The target was a cupin domain-containing protein from Bacteroidales.

Target sequence: MTRMGQTYADLLQYRPIFEERRWGEYKVVNTAEFSNGYKSITKQLKIKSDKSISYQLHRHRNEVWTFIDGEGVLVLDDIRSVVSRGDTVTIKKGVKHVIIAELYKIIKGYIIMCPFIILEIV

Starting nanobody (VHH), numbered sequentially: QVQLQESGGGLVQPGGSLRLSCAASGLTFDVERESWYRQAPGKERELVATTYVPVNINQYADSVKGRFTISRDNAKNTVSLQMNSLKPEDTAVYYCNLEADVRDRYYDYWGQGTQVTVSS

In silico complex, binder last:
């Protein structure tokens, strides 16, 4: 029991980042480091009515989205589905994705970003 | 410089149809979203229809669902709004809007508007 100088506060030296974007806002609410040296970042997001993040992919991270409020359209590699409160979606590396808020609805959710697939571990 | 030019407005009887067009010139980048807004006298500008261009997802205000159709011709950089079963409450100036994210910069362009009048 000798991890001297390493507290939970030390691990949170990465200050929470809050940014406003044209599509909404996000706040980094947690970071974690795994024994293999990889890190995960958890963001809380709000996507404004009728807005979306860009249609993109990530080569070096997976994302797990949990939707806590609102309704929208998810597109994964051109396949469309509806997402709403209570849904959880895994976006693997290399999969193009976008989340488009429905008109007059704000999407709120959490994103866990990490270099490996958490759901396959579980 | 990007410029948007609307056309196709006019006077029409209730129940009639109009097709609005918006031609974009000066585009040197891919478009993320194009939208039609409208503004009636004394009211706030409101979203009518929008298309998320990369995956062709179209969304409509409840007041126009089933009557209006947004479409885009990528080769001509033209977005259109087909308006069927027009009602007097559709009377407004209709504006074309274009959004792009270019090299981490957000761009938002507006046309000058075209008048649509629905009356007997």
């Amino acid at each position: 029991m000798t991890r001297m100088g390493q507290t939970y506060a030390d691990l949170l030296q990465y200050r929470p980042i809050f940014e406003e974007r044209r599509w909404g806002e996000y706040k980094v609410v947690n970071t974690a480091e795994f024994s293999n040296g990889y890190k995960s970042i958890t963001k809380q997001l709000k996507i404004k009515s009728d807005k979306s993040i860009s249609y993109q992919l990530h080569r070096h991270r997976n994302e797990v989205w949990t939707f806590i409020d609102g309704e929208g359209v998810l597109v994964l590699d051109d396949i469309r589905s509806v997402v709403s409160r209570g849904d959880t979606v895994t976006i693997k590396k290399g999969v193009k994705h976008v989340i488009i808020a429905e008109l007059y609805k704000i999407i709120k959710g959490y994103i866990i970003m990490c270099p490996f697939i958490i759901l396959e571990i579980v | 410089q990007v410029q948007l030019q609307e056309s196709g407005g006019g006077l029409v009887q209730p129940g009639g149809s109009l097709r609005l067009s918006c031609a974009a010139s000066g585009l040197t980048f891919d478009v993320e979203r194009e939208s039609w807004y409208r503004q009636a006298p004394g009211k706030e500008r409101e979203l009518v229809a929008t298309t998320y261009v990369p995956v062709n997802i179209n969304q409509y205000a409840d007041s126009v669902k089933g009557r209006f159709t947004i479409s885009r011709d990528n080769a001509k950089n033209t977005v259109s709004l087909q308006m069927n079963s027009l009602k007097p409450e559709d009377t407004a100036v209709y504006y074309c809007n274009l959004e792009a994210d270019v090299r981490d910069r957000y761009y938002d362009y507006w046309g000058q508007g075209t008048q649509v009048t629905v009356s007997s």

All structures here were computed rather than measured, and each outcome reflects how a structure prediction model scored the interface.

The first mutant was Arg33Ser, in CDR1, where the arginine had hydrogen-bonded to the backbone of target Asp50. The change was predicted to be strongly deleterious, and the nanobody could no longer be placed with confidence. Serine was probably too short to reach a loop that helped anchor the starting design, which remained the current lead.

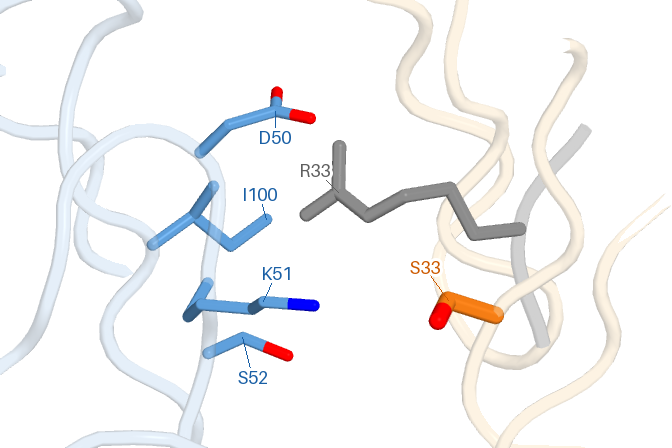
Arg33Ser, with the old side chain gray, the new one orange, and target Asp50, Lys51, Ser52 and Ile100 blue. Throughout, dashed lines are the polar contacts of just the one model drawn; the text follows the consensus of the predictions, so the two can differ.

Arg105Lys exchanged one positive side chain for another at a CDR3 position with no consistent target contact. Predicted affinity was essentially unchanged. The lysine found no partner either, which likely explained the indifference, and it was not kept.

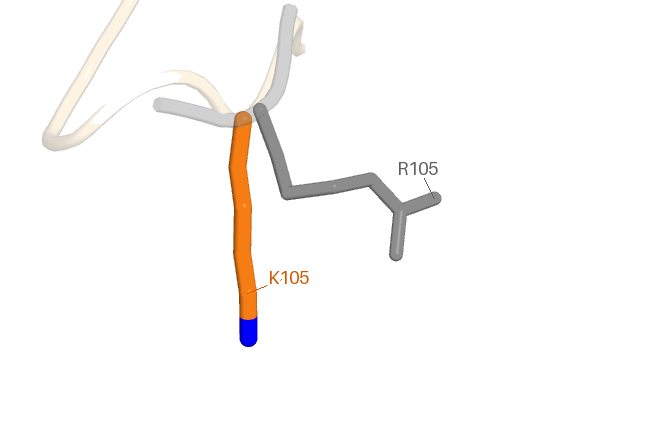
Arg105Lys, with no target residue near enough to draw.

Next came Glu32Asp + Tyr52Phe + Asp101Glu + Tyr106Asp. Glu32 in CDR1 had grazed target Ser54, while Tyr52 in CDR2 had lain against target Tyr55, Val98 and Ile100 and hydrogen-bonded to the Tyr55 backbone. In CDR3, Asp101 had formed a salt bridge with target Arg22, and Tyr106 had rested on that same arginine. This mutant was superior by the score and became the current lead.

Asp32 now paired with target Arg3 and Arg22, Glu101 paired with target Arg21 and Arg22, and both hydrogen-bonded to target Ser54. Asp106 lay against target Arg21 and Arg22, forming a salt bridge with the former and a hydrogen bond to the backbone of the latter. Phe52 gave up its hydrogen bond but kept its hydrophobic neighbours and added target Ser52. Elsewhere, binder Arg33 gained contacts with target Lys51 and Ser52, and the backbone of binder Asp104 bonded to target Arg21. Surrounding the target's loop arginines with carboxylates was a plausible source of the gain, although no single change could be credited.

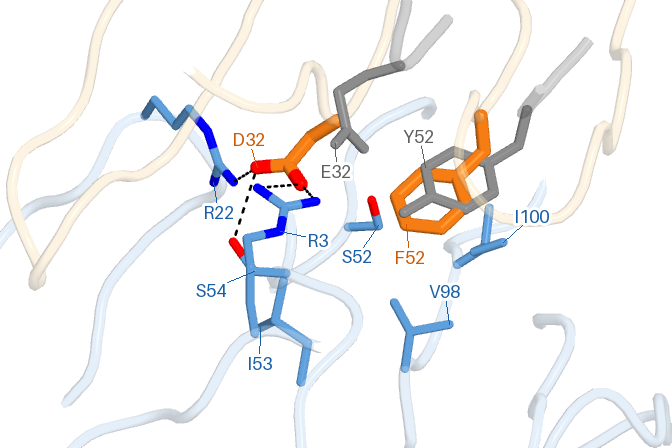
Tyr52Phe and Glu32Asp among target Arg3, Arg22, Ser54, Val98 and Ile100.

On that background, Asp30Arg + Glu99Ile + Arg105Val + Tyr107Arg altered CDR1 and CDR3. Glu99 had formed a salt bridge with target Lys51. The others had only brushed the target: Asp30 at Met1 and Arg3, Arg105 at Arg21, and Tyr107 at Arg22. The result was a poorer predicted binder and was set aside. Ile99 scarcely reached the lysine, Arg30 and Val105 had no stable partners, and Arg107 stayed marginal. The salt bridges from binder Asp32 to target Arg3 and from binder Asp106 to target Arg21 also disappeared. Removing negative charge opposite such a basic surface probably contributed.

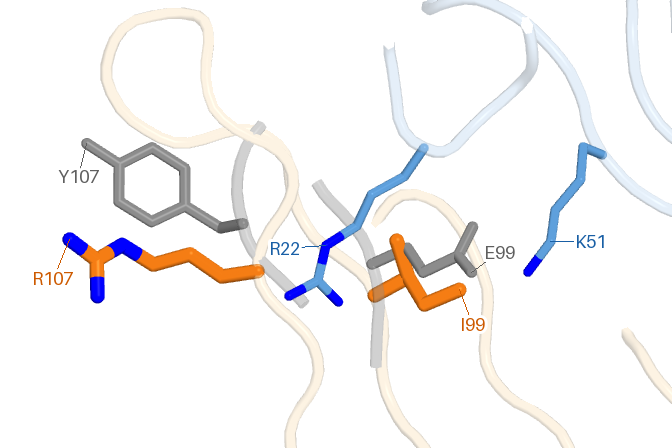
Glu99Ile and Tyr107Arg beside target Arg22 and Lys51.

Ala100Gly removed a CDR3 methyl group that had made glancing contact with target Arg22. It was predicted to be neutral and was not carried forward. The glycine had no lasting contact, suggesting that the methyl had contributed little. A hydrogen bond appeared between the backbone of binder Asp62 and target Tyr104, without evident benefit.

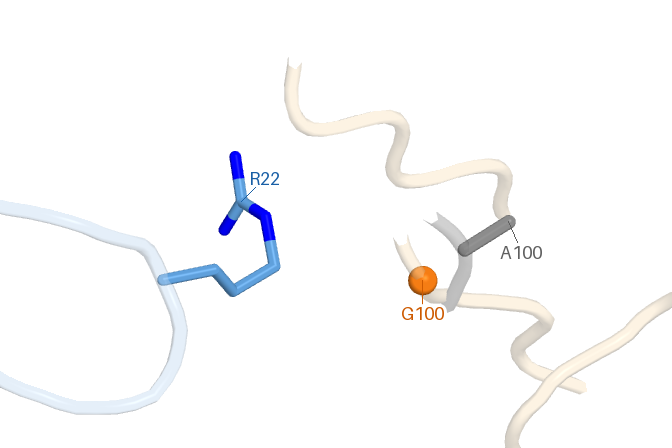
Ala100Gly next to target Arg22.

Asp30His + Phe52Leu + Glu99Met + Asp106Glu involved all three CDRs. Asp30 had skimmed target Met1 and Arg3, Phe52 had occupied the patch around target Val98 and Ile100, and Glu99 and Asp106 had paired with target Lys51 and Arg21, respectively. Predicted affinity was far lower, and no reliable binding geometry emerged. Losing both a flat aromatic ring and a salt bridge could have been responsible, but the effects could not be separated.

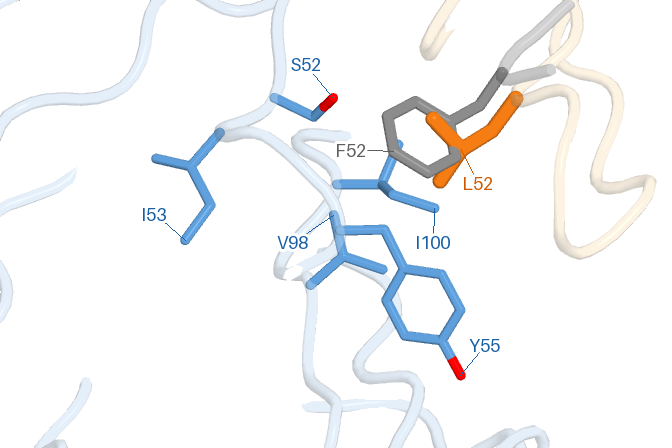
Phe52Leu with target Ser52, Tyr55, Val98 and Ile100.

In Arg33Leu + Val55Ile + Glu99Gly + Asp106Leu, the replaced arginine had held the target loop from Asp50 to Ser52, and the two acids had engaged target Lys51 and Arg21. Val55, in CDR2, had touched target Tyr55 and Val75 while its backbone bonded to target Arg80. This mutant was expected to be a much weaker binder. Its placement was too uncertain to read contacts from, though leucine and glycine could not have supplied the former side-chain hydrogen bonds or charge pairs.

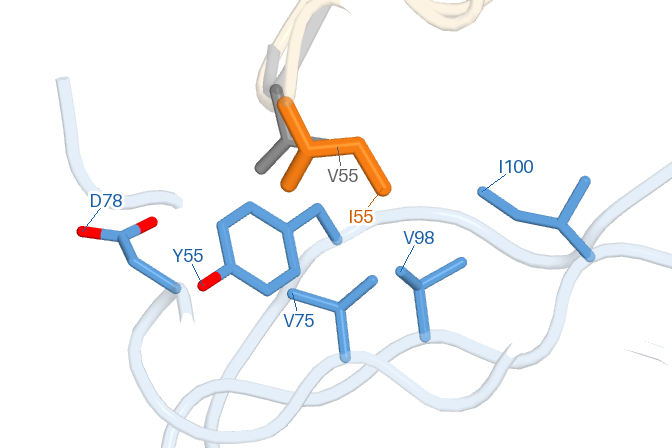
Val55Ile, laid onto the earlier design's pose, near target Tyr55, Val75 and Asp78.

Phe52His + Glu101Leu + Asp104Gly + Asp106Tyr changed the ring on the target's hydrophobic patch, together with three CDR3 acids gathered around target Arg21 and Arg22. It was inferior by the score. His52 retained only target Ile100, Leu101 just reached target Ser54, Gly104 had no regular partner, and Tyr106 leaned on target Arg22 without a salt bridge. Binder Asp32, Arg33 and Val55 each lost a polar contact too. Reduced charge complementarity and a smaller, more polar ring were both reasonable suspects.

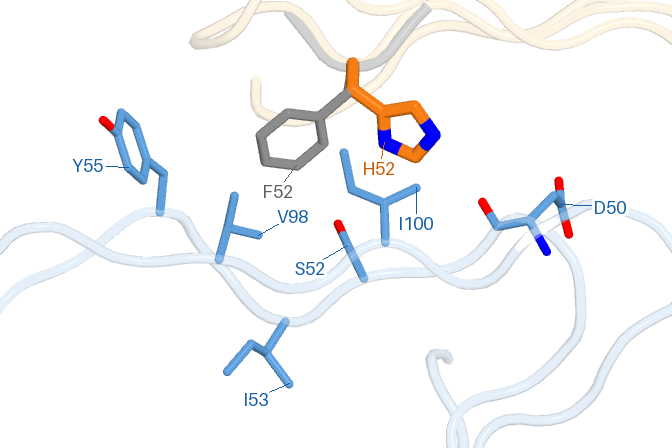
Phe52His with target Asp50, Ser52, Tyr55, Val98 and Ile100.

Phe52Arg then changed that CDR2 position alone, replacing the ring seated against target Ser52, Tyr55, Val98 and Ile100. The mutant was a far poorer predicted binder, with no dependable docking arrangement. A flexible, charged side chain presumably suited this largely nonpolar patch badly, since burying a charge carries a high desolvation cost.

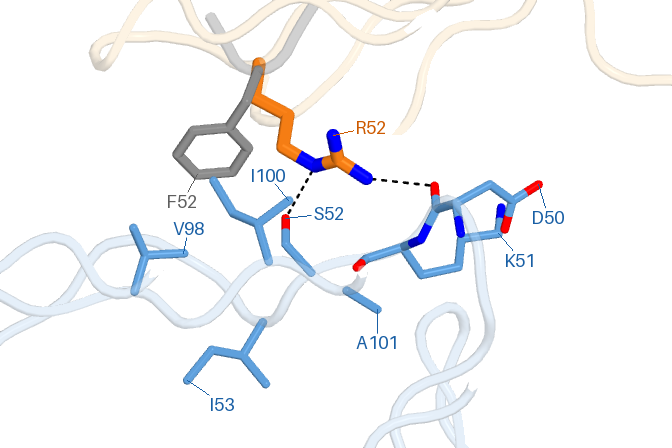
Phe52Arg amid target Asp50, Lys51, Ser52, Val98 and Ile100.

The next mutant was Ile57Trp + Gln59Tyr + Glu101Gln + Asp106Trp. In CDR2, Ile57 had rested against target Arg80 and Ile100, and Gln59 had touched target Leu103 and bonded to the backbone of target Ala101. The two acids had engaged target Arg21 and Arg22. The combination was predicted to be highly deleterious, and the complex was left ill-defined. Three bulky aromatics may have crowded the interface, or the missing charges may have mattered more.

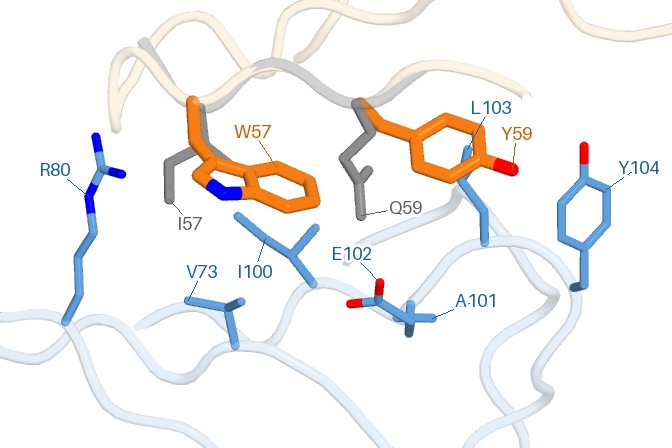
Ile57Trp and Gln59Tyr, superposed on the earlier design's pose, with target Arg80, Ile100, Ala101 and Leu103.

Val31Ala + Asp32Asn + Val55Ile + Asp104Asn followed. Val31 had lightly touched target Arg3, Asp32 had bridged target Arg3 and Arg22, Val55 had sat against target Tyr55 and Val75, and the Asp104 backbone had bonded to target Arg21. By the score this mutant was greatly inferior, and it gave no trustworthy pose. Asparagine has roughly the shape of aspartate without its charge, so lost salt bridges at binder position 32 were one possible cause among the four changes.

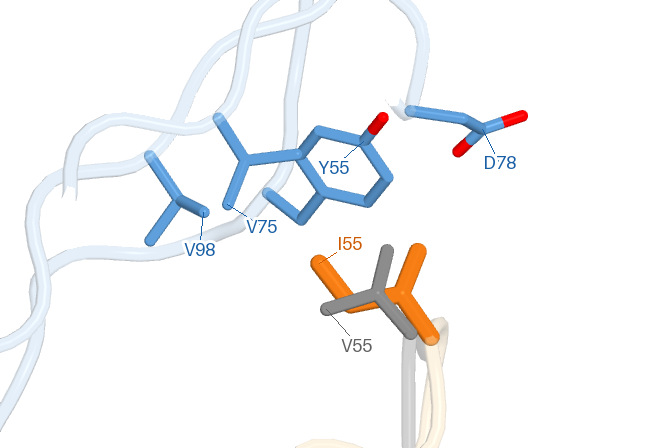
Val55Ile beside target Tyr55, Val75, Asp78 and Val98.

Arg105Gln neutralized a CDR3 side chain that had grazed target Arg21. Predicted affinity stayed about level, and the current lead was retained. Glutamine made the same faint contact, consistent with a position at the margin of the interface.

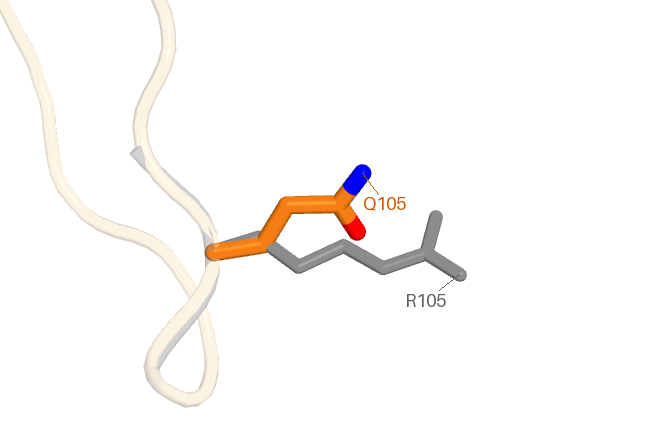
Arg105Gln, with no target residue within drawing distance.

Val55Ala shortened the CDR2 side chain lying against target Tyr55 and Val75. This mutant was expected to be a much stronger binder, and it became the current lead.

Ala55 gave up that packing but kept the backbone hydrogen bond to target Arg80. The gains came elsewhere: binder Arg33 formed a salt bridge with target Asp50, and binder Thr50 hydrogen-bonded to the same aspartate. In exchange, Arg33 came close to the like-charged target Lys51 and lost its bond to target Ser52, while binder Asp32 and Phe52 parted from target Ser54 and Tyr55, respectively. The smaller side chain may have let the nanobody settle more favorably against the target's Asp50 loop, although this trade of contacts did not fully explain so large an effect.

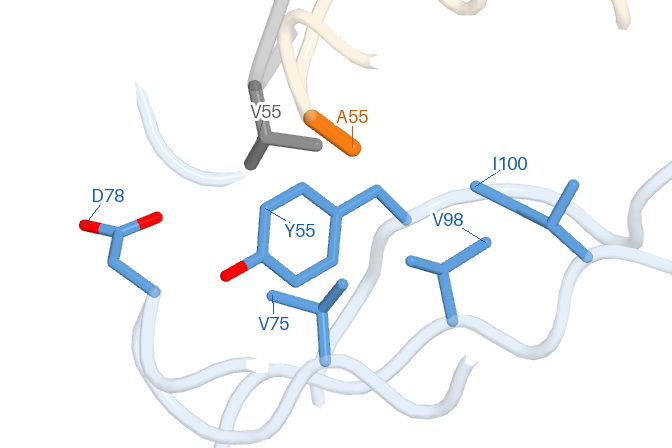
Val55Ala facing target Tyr55, Val75, Asp78, Val98 and Ile100.

Made on the new lead, Asp32Tyr replaced the CDR1 carboxylate that had paired with target Arg3 and Arg22. Predicted affinity was sharply lower, and the nanobody had no well-defined position. This single change suggested that the site favored a compact acid, though it could not distinguish lost charge from added bulk.

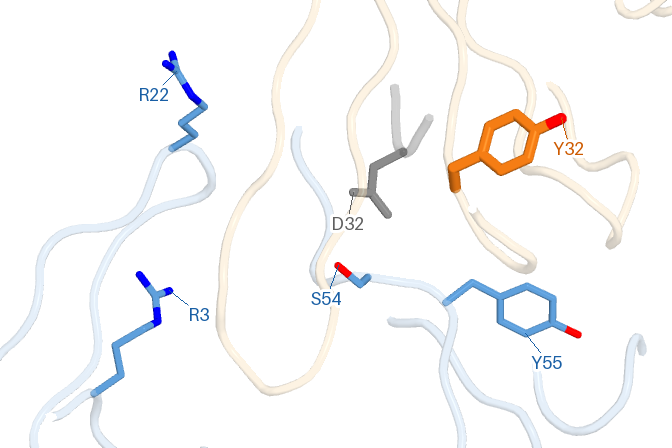
Asp32Tyr with target Arg3, Arg22, Ser54 and Tyr55.

Asp30Asn + Arg33His + Pro54Trp + Asp106Lys came next. The Asp30 backbone had bonded to target Arg3, Arg33 had gripped target Asp50, Pro54 in CDR2 had touched target Tyr55, and Asp106 had paired with target Arg21 and Arg22. The mutant was far inferior by the score. Asn30 lost steady contact and His33 only skimmed the surface, whereas Trp54 still lay on the tyrosine. Lys106 bonded to the backbone of target Glu20 but remained against both arginines, and binder Asp32 lost its bridge to target Arg3. Charge repulsion and the loss of the hold on target Asp50 were the likeliest explanations.

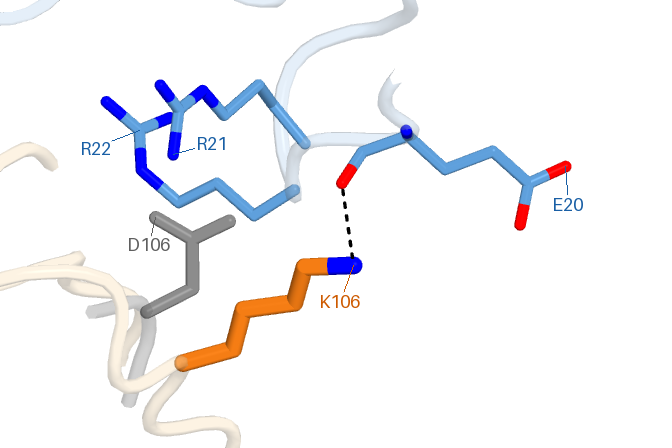
Asp106Lys alongside target Glu20, Arg21 and Arg22.

Glu101Tyr substituted the CDR3 acid that had bridged target Arg21 and Arg22 and hydrogen-bonded to target Ser54. It was predicted to be severely deleterious, leaving no credible model of the complex. Tyrosine could not reproduce those salt bridges, and its ring may also have been hard to accommodate.

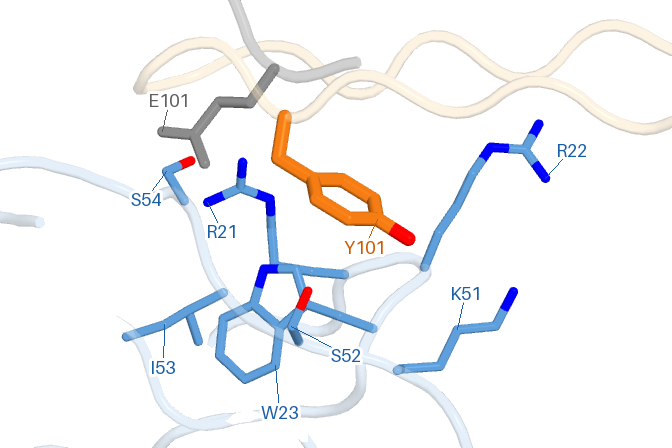
Glu101Tyr among target Arg21, Arg22, Lys51 and Ser54.

In Asp32Ser + Ala55Val + Glu99Ile + Asp106Gln, the three acids had between them paired with target Arg3, Arg21, Arg22 and Lys51, and the Ala55 backbone had bonded to target Arg80. The result was a much poorer predicted binder. The pose shifted, with Ser32 and Ile99 making only slight contact and Gln106 hydrogen-bonding to target Arg22 and Ser52. Val55 regained target Tyr55 and Val75, while target Asp50 lost its salt bridge to binder Arg33 and its bond to binder Thr50. That reversal fitted the proposed role of alanine, though removing three acids probably mattered as well.

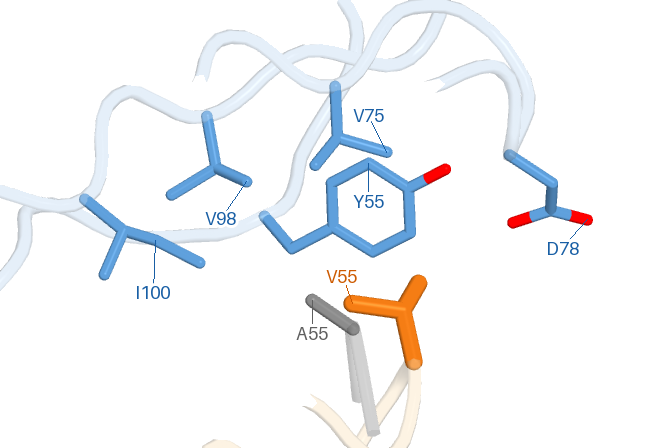
Ala55Val near target Tyr55, Val75, Asp78, Val98 and Ile100.

Arg33Thr + Phe52His + Ala55Val + Asp104Gly replaced the arginine on target Asp50, the ring now lying between that loop and target Ile100, and two residues whose backbones had bonded to target Arg80 and Arg21. It was expected to be a weaker binder and was not kept. Both backbone bonds survived and Val55 again met target Tyr55 and Val75, but Thr33 had no stable partner and His52 kept only target Ile100. Binder Thr50 and Gln59 also lost contacts with target Asp50. New contacts from binder Asp32 to target Ser54 and binder Glu99 to target Arg22 apparently did not compensate. The contacts left unexplained why the penalty was milder than that of Arg33Ser in the starting design.

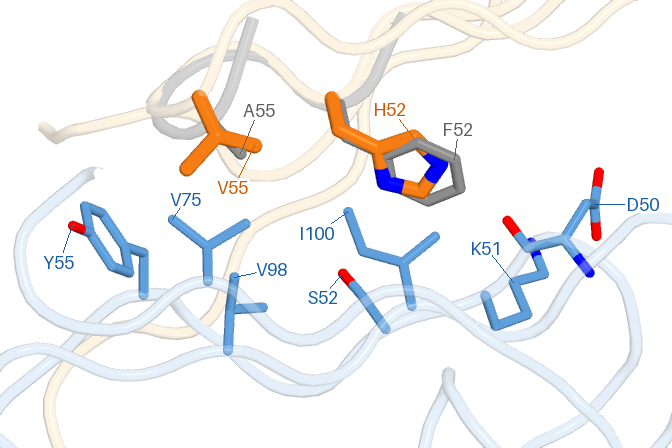
Phe52His and Ala55Val with target Asp50, Lys51, Tyr55, Val75 and Ile100.

The best design overall carried Glu32Asp + Tyr52Phe + Val55Ala + Asp101Glu + Tyr106Asp. Its predicted affinity was far higher than that of the starting nanobody, and its interface was modelled with confidence.

Final sequence: QVQLQESGGGLVQPGGSLRLSCAASGLTFDVDRESWYRQAPGKERELVATTFVPANINQYADSVKGRFTISRDNAKNTVSLQMNSLKPEDTAVYYCNLEAEVRDRDYDYWGQGTQVTVSS

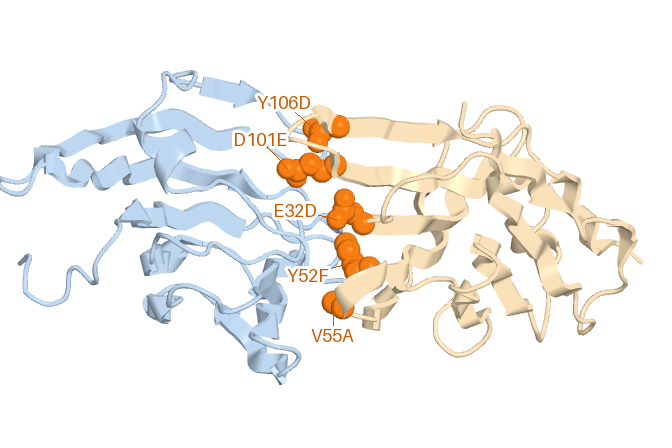
The final complex, with the target pale blue, the binder pale orange and side chains that differ from the start as orange spheres.

Taken together, the predictions favored a binder that met this target's basic loops with acids: Asp32 against target Arg3 and Arg22, Glu101 and Asp106 against target Arg21 and Arg22, and Glu99 against target Lys51. Single changes supported positions 32 and 101, whereas the case for 99 and 106 rested on combinations. Target Asp50 was best served by the long, positive Arg33, with hydrogen bonds from binder Thr50 and Gln59. In CDR2, the preference was for a nonpolar aromatic ring at 52 beside target Ile100 and a small alanine at 55, with Pro54 and Ile57 providing packing and the backbones of 55 and 56 bonding to target Arg80. Binder positions 100 and 105 tolerated the single changes tried. The predictions argued against shortening Arg33, placing a positive charge at 52, restoring valine at 55, or trading the salt-bridging acids for neutral, bulky or positive side chains.